The target is a DUF302 domain-containing protein from Gammaproteobacteria.

Target sequence: MIYKKQTAKSVTTAFEAMQAAVKAHGFGVLHTYDFKQTLADKGFPLAHGCIVMEVCNPKQASEVLAMDMALNMALPCRVSIYEQDGTTWIGMVPPTEQLSLISGDERIAEAARGVEAAMKEMIDEAA

Starting nanobody, numbered sequentially like the target: QVQLVQSGGGLVQAGGSLRLSCAASVRIFGIILMGWYRQAPGKQRELVADITRSGYTDYADSGKGRFTISRDNAKNTVYLQMNRLKPEDTAVYYCHAWYWGNGMRQAWGQGTQVTVSS

The predicted pose of the binder on its target:
């Protein structure tokens, strides 16, 4: 399932709010993708803003990778900020759902729930 | 460092109710997620329910509709109301929290036995 919140902010303003929320929670933004700009540069216009952020808590990432390196295939966590039907959304596929595709280990699930709760707070604050 | 102190639990007949409580023994800021896990003999520990600081709840299917989690942020306390208890709910119940300390940290309660007789 998807976790998402709508916001009255523009995509750009929601992105700035999300960057601040990530930093305030001790997470880092590793990379940011502007899908509208990237597609336009390749000749495929997109009418709506869409920014994707790769967000990481280094300590938690290190701990789960020490348990199972295959988890790298679902990391870092991703948060999207996008326009749809005149509304701006901030959302994610929850870390618990992403990591469960790779591992059934309860210790990994427990870690994922903590990161997911923190990311829900970031999204709520930024929206 | 943070200790979670559990209360409640015990023996109850099927169809009965119990309320579990869990409080942080040291005042802390930034408890992100509090909840309950359980472990029956010979089984892996499993989530029962949890609740975020803002009040979003998640319930395992086994207790959905029968169990209610609630949270008092001012007291850093979480409650689990368990209604219509079944023998398969028999387990040791553990309080769990994610919190902000020096980074994200977790804590576990000592465990409390819940036994549901038929």
């Amino acid at each position: 399932m998807i976790y998402k919140k709508q916001t009255a902010k523009s995509v750009t303003t929601a992105f700035e709010a999300m960057q601040a929320a990530v930093k305030a929670h001790g997470f880092g933004v590793l990379h940011t993708y502007d899908f509208k700009q990237t597609l336009a540069d390749k000749g495929f216009p997109l009418a709506h803003g869409c920014i994707v952020m790769e967000v990481c808590n280094p300590k938690q990432a290190s701990e789960v990778l020490a348990m199972d390196m295959a988890l790298n295939m679902a990391l870092p966590c991703r948060v999207s900020i996008y326009e749809q039907d005149g509304t701006t959304w901030i959302g994610m596929v929850p870390p618990t759902e992403q990591l469960s595709l790779i591992s059934g280990d309860e210790r990994i699930a427990e870690a994922a729930r903590g990161v997911e709760a923190a990311m829900k707070e970031m999204i709520d604050e930024a929206a | 460092q943070v200790q979670l102190v559990q209360s409640g639990g015990g023996l109850v007949q099927a169809g009965g109710s119990l309320r579990l409580s869990c409080a942080a023994s040291v005042r802390i800021f930034g408890i992100i997620l509090m909840g309950w896990y359980r472990q029956a003999p010979g089984k892996q520990r499993e989530l029962v329910a949890d609740i975020t600081r803002s009040g979003y709840t998640d319930y395992a299917d086994s207790g959905k509709g029968r169990f209610t989690i609630s949270r008092d942020n001012a007291k850093n306390t979480v409650y689990l109301q368990m209604n219509r208890l079944k023998p398969e709910d028999t387990a040791v119940y553990y309080c769990h929290a994610w919190y902000w300390g020096n980074g994200m940290r977790q804590a576990w309660g000592q465990g409390t036995q819940v036994t549901v007789s038929s």

All structures and binding outcomes here are computational estimates, and none has been measured.

## Mutant 1

Placing glutamine at the nanobody's Leu33 (CDR1), arginine at Trp98 and tyrosine at Met104 (both CDR3) is predicted to be deleterious. In the starting design, which remains the reference, Leu33 touches target Arg113 and Ala117, and Met104 meets target Phe27 and Gly114. Trp98 covers target Gln60, Ala111 and Gly114 and hydrogen-bonds to the Glu110 backbone. The mutant has no reliable pose, perhaps because more polar side chains suit these surfaces poorly.

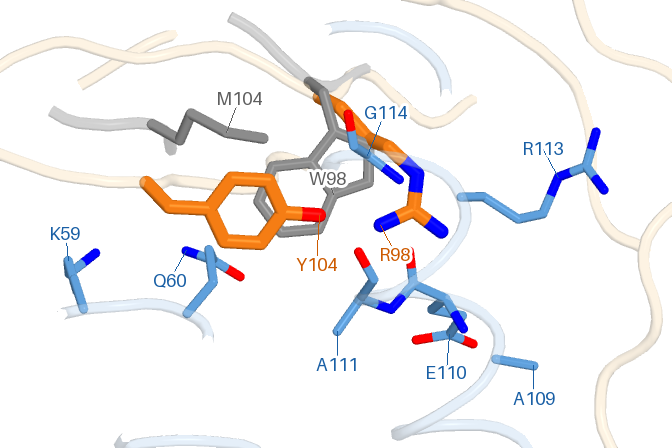
Met104Tyr and Trp98Arg overlaid on the reference pose (old side chains gray, new orange), near target Gln60, Glu110 and Gly114 (blue). Each close-up shows one of several predicted models, with close polar atoms joined by dashes; the discussion ignores those that don't recur across predictions.

## Mutant 2

Tyrosine in place of Trp100 and leucine in place of Met104, both in CDR3, are predicted to be beneficial. Trp100 lay against target His25 and Phe27, whereas Tyr100 rests on His25 and hydrogen-bonds to its side chain and backbone. Leu104 trades target Phe27 and Gly114 for Val115, and binder Ile32 gains contact with target Glu121. Either the hydrogen bonds or the aliphatic pairing could explain the gain. This mutant becomes the reference.

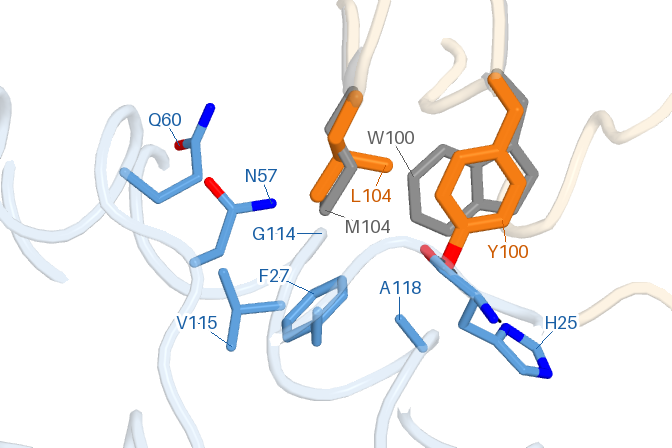
Met104Leu and Trp100Tyr beside target His25, Phe27 and Val115.

## Mutant 3

With phenylalanine in place of Trp98 and glutamate in place of Gly101 (CDR3), the nanobody is expected to be a much weaker binder. It cannot be placed with confidence. Phenylalanine lacks the breadth and ring NH of tryptophan, and although Gly101 had no steady contact, replacing it could restrict the loop.

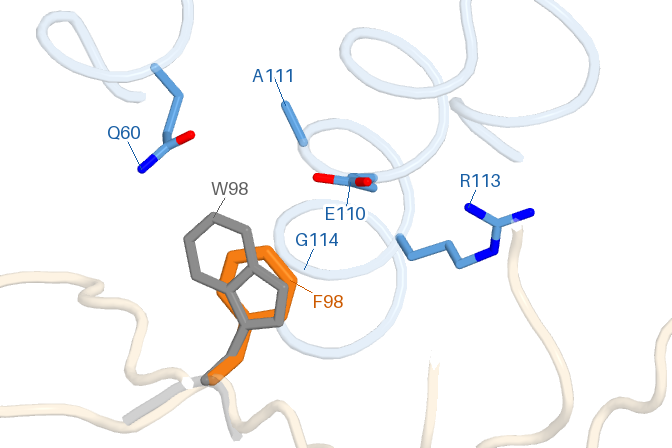
Trp98Phe near target Gln60, Ala111 and Gly114.

## Mutant 4

Serine in place of Phe29, valine in place of Ile32 (both CDR1) and histidine in place of Trp98 are predicted to be neutral. Position 29 makes no steady contact either way. Val32 keeps target Ala118 and Glu121 and adds Ala117. His98 loses target Gln60 but keeps Ala111 and Gly114 and hydrogen-bonds to the Glu110 backbone, suggesting that another NH-bearing ring can serve. Mutant 2 remains the reference.

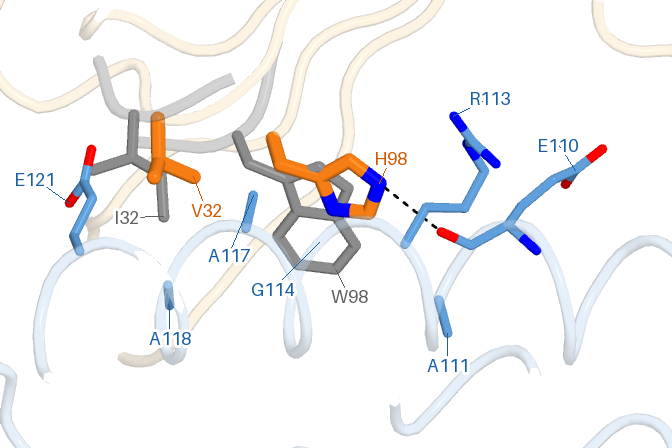
Trp98His and Ile32Val beside target Glu110, Gly114 and Ala117.

## Mutant 5

Tyrosine in place of Asp58 (CDR2), glutamate in place of Trp98 and methionine in place of Leu104 are predicted to be highly damaging. No dependable pose emerges. Tyrosine cannot reproduce the salt bridge from Asp58 to target Arg113, and Glu98 would bring negative charge near target Glu110.

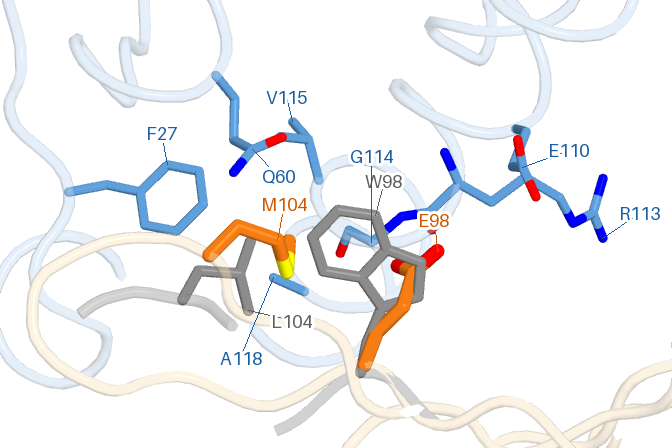
Trp98Glu and Leu104Met overlaid on the reference pose, near target Glu110, Gly114 and Val115.

## Mutant 6

A much weaker binder is expected from valine in place of Thr52, glycine in place of Arg53 and alanine in place of Asp58, all in CDR2. Thr52 only grazes target Ala117, but Arg53 and Asp58 form salt bridges with target Glu121 and Arg113. Removing both charges may explain why the pose becomes uncertain.

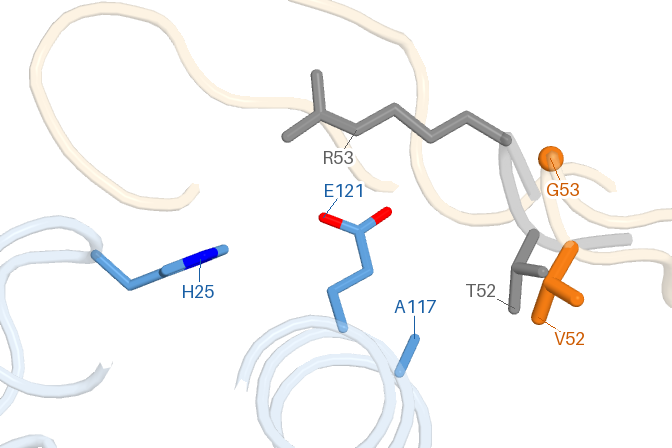
Arg53Gly and Thr52Val near target Ala117 and Glu121.

## Mutant 7

Glutamate in place of Asp50 (CDR2), with phenylalanine in place of both Tyr56 (CDR2) and Leu104, is predicted to be very harmful. In the reference, Asp50 pairs with target Arg113, and Tyr56 hydrogen-bonds to target Tyr3 and Lys5. The mutant's placement is unresolved, but it lengthens the acid, removes a hydroxyl and may crowd target Val115.

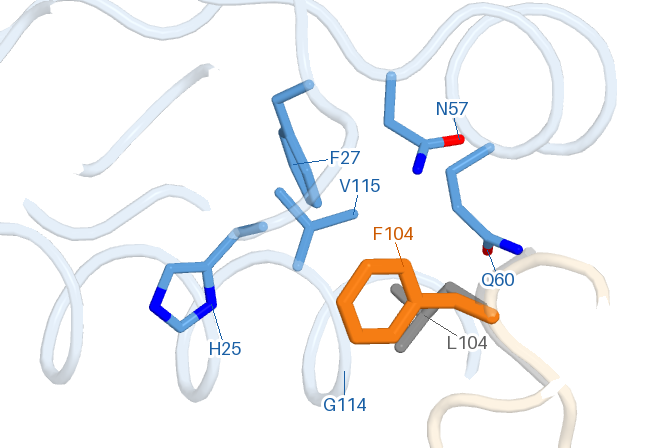
Leu104Phe overlaid on the reference pose, near target Phe27 and Val115.

## Mutant 8

Tyrosine in place of Asp50, histidine in place of Arg53 and tryptophan in place of Leu104 are predicted to be strongly deleterious. The model finds no convincing arrangement. Tyrosine and largely uncharged histidine are unlikely to sustain the salt bridges to target Arg113 and Glu121, and tryptophan is much bulkier than leucine.

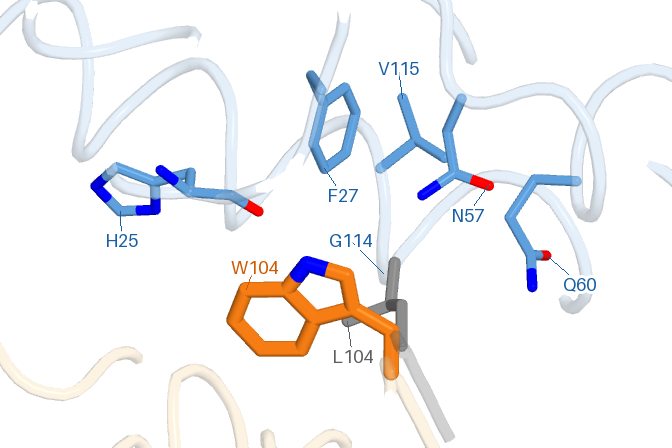
Leu104Trp overlaid on the reference pose, near target Phe27 and Val115.

## Mutant 9

Combining phenylalanine in place of Leu33, glutamate in place of Asp50 and tyrosine in place of Leu104 is predicted to be severely damaging. The binding mode is undefined. Leu33 and Asp50 both contact target Arg113, so enlarging them together may crowd it, although Tyr104 could also be responsible.

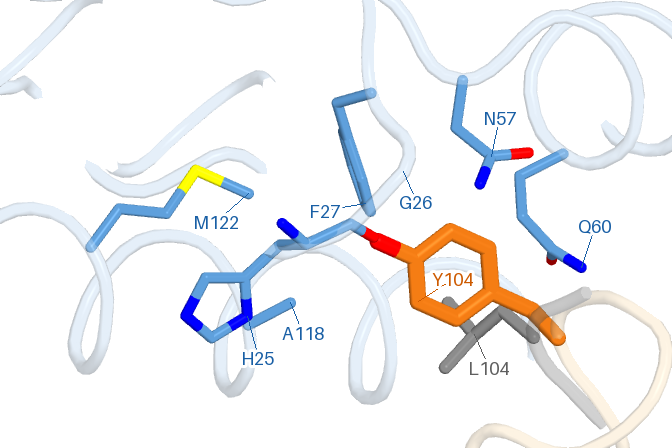
Leu104Tyr overlaid on the reference pose, near target His25, Phe27 and Asn57.

## Mutant 10

With methionine in place of Tyr56, isoleucine in place of Leu104 and glutamate in place of Arg105 (CDR3), far weaker binding is expected. Arg105 lies near target Lys59, so reversing its charge should ease repulsion, yet no reliable pose results. Losing the hydrogen bonds of Tyr56 or altering the branching beside target Val115 may outweigh any relief.

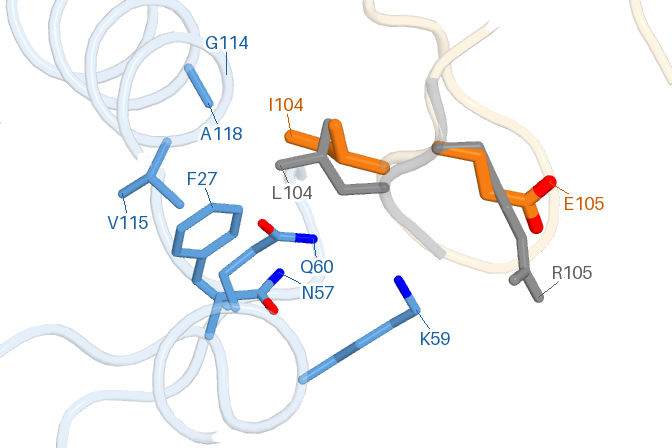
Leu104Ile and Arg105Glu overlaid on the reference pose, near target Lys59 and Val115.

## Mutant 11

Tryptophan in place of Asp50, glycine in place of Trp98 and glutamine in place of Tyr100 are predicted to be markedly harmful. The complex is not confidently modelled, plausibly because the mutations remove the acid facing target Arg113 and the rings covering target Gly114 and His25.

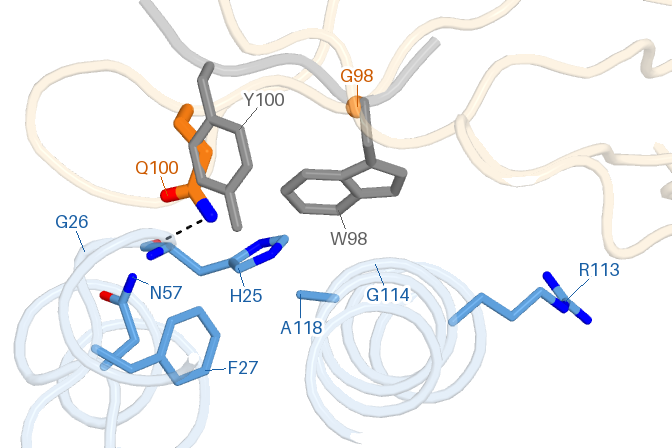
Tyr100Gln and Trp98Gly near target His25, Phe27 and Gly114.

## Mutant 12

A strongly deleterious effect is predicted for asparagine in place of Ile32 and tryptophan in place of Tyr56. No trustworthy pose remains. Asparagine puts a polar amide where isoleucine lay against target Ala118 and Glu121, while tryptophan may fit poorly beside target Tyr3 and Lys5.

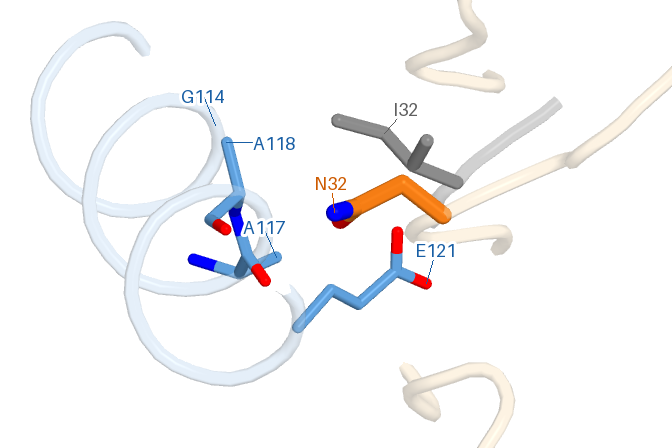
Ile32Asn near target Ala117, Ala118 and Glu121.

## Mutant 13

Histidine in place of Arg53, glutamate in place of Asp58 and tyrosine in place of Arg105 are predicted to be very damaging. The nanobody's position is again uncertain. Glu58 retains the charge that faced target Arg113, but with longer reach, and His53 probably gives up the salt bridge to target Glu121.

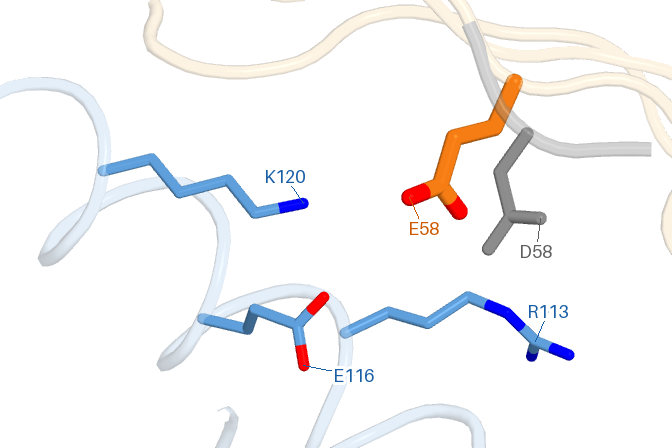
Asp58Glu near target Arg113, Glu116 and Lys120.

## Mutant 14

Threonine in place of Leu33, glutamate in place of Asp50 and asparagine in place of Arg105 are expected to give a much weaker binder. There is no credible pose to inspect. Threonine offers target Arg113 and Ala117 less nonpolar surface, and Glu50 recurs from mutants 7 and 9, though never alone.

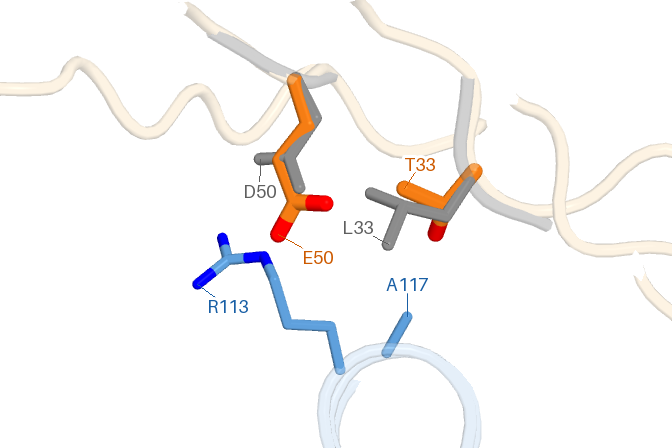
Leu33Thr and Asp50Glu overlaid on the reference pose, beside target Arg113 and Ala117.

## Mutant 15

Isoleucine in place of Thr57 (CDR2), threonine in place of Asp58 and serine in place of Gly101 are predicted to be advantageous. Positions 57 and 101 have no steady contact before or after. Thr58 still touches target Arg113, with a hydrogen bond replacing the salt bridge, so that charge appears dispensable. The contacts do not explain the gain. This mutant becomes the reference.

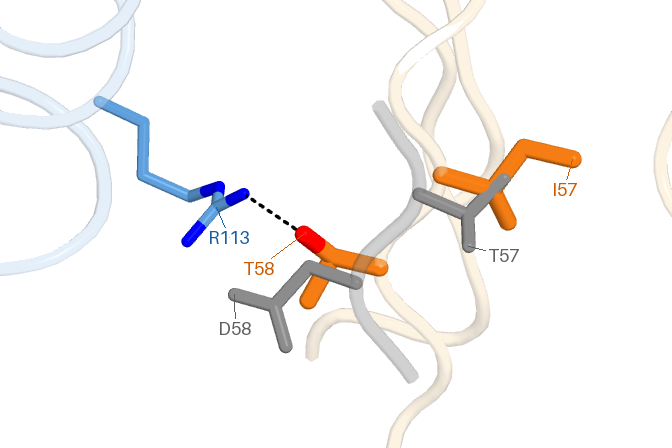
Asp58Thr and Thr57Ile with target Arg113.

## Mutant 16

Valine in place of Ile32, arginine in place of Tyr56 and serine in place of Gln106 (CDR3) are predicted to be helpful, and all are carried forward. In the reference, Tyr56 only brushes target Tyr3. Arg56 lies against that residue, hydrogen-bonds to it and forms a salt bridge with target Asp124, which may outweigh repulsion from target Lys5 and Lys120. Val32 keeps target Ala117 but loses Ala118 and Glu121, and Ser106 drops a marginal contact with target Glu110.

Elsewhere, target Arg113 gains a hydrogen bond from framework Tyr37 but loses its salt bridge with binder Asp50 and hydrogen bond with Thr58. Binder Leu104 adds target Phe27, while Arg53 loses its packing against target Glu121 but keeps the salt bridge.

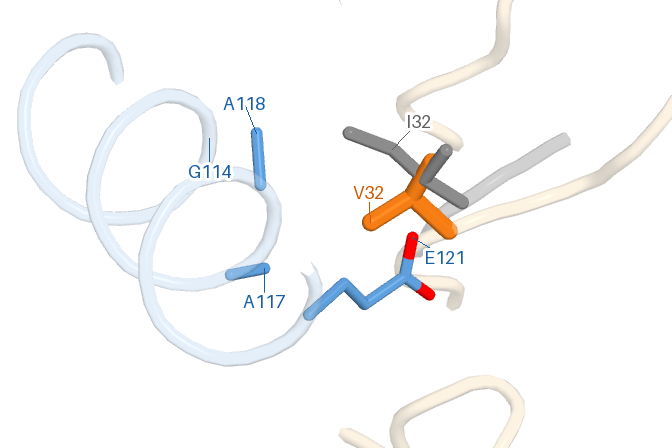
Ile32Val near target Ala117, Ala118 and Glu121.

## Interface preferences

Mutant 16, which includes the mutations of mutants 2 and 15, is the best design. It is predicted to bind far better than the start, with moderate confidence in its interface.

Final sequence: QVQLVQSGGGLVQAGGSLRLSCAASVRIFGIVLMGWYRQAPGKQRELVADITRSGRITYADSGKGRFTISRDNAKNTVYLQMNRLKPEDTAVYYCHAWYYSNGLRSAWGQGTQVTVSS

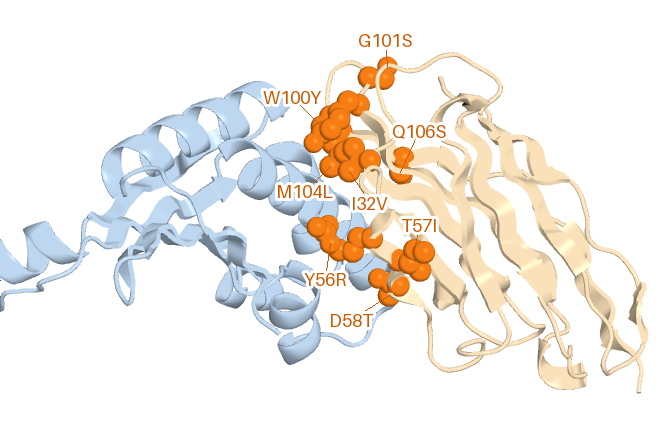
The final complex, with the target pale blue, the binder pale orange and side chains that differ from the start as orange spheres.

The predictions favor nonpolar cover for the target helix from Glu110 to Ala117. The binder supplies aliphatic residues at 32 and 33, an NH-bearing ring (tryptophan or histidine) at 98, and framework Tyr37, Leu47 and Trp108. They also favor binder Tyr100 against target His25 and Leu104 against target Phe27 and Val115. Arginines at binder positions 53 and 56 complement target Glu121 and Asp124, and a short polar side chain suits position 58.

Mutations that appear only in designs predicted to be weaker include replacements of Leu33, Asp50, Arg53 or Arg105, aromatics at 104, asparagine at 32, and charged residues, phenylalanine or glycine at 98. These are best avoided, although none was tested alone.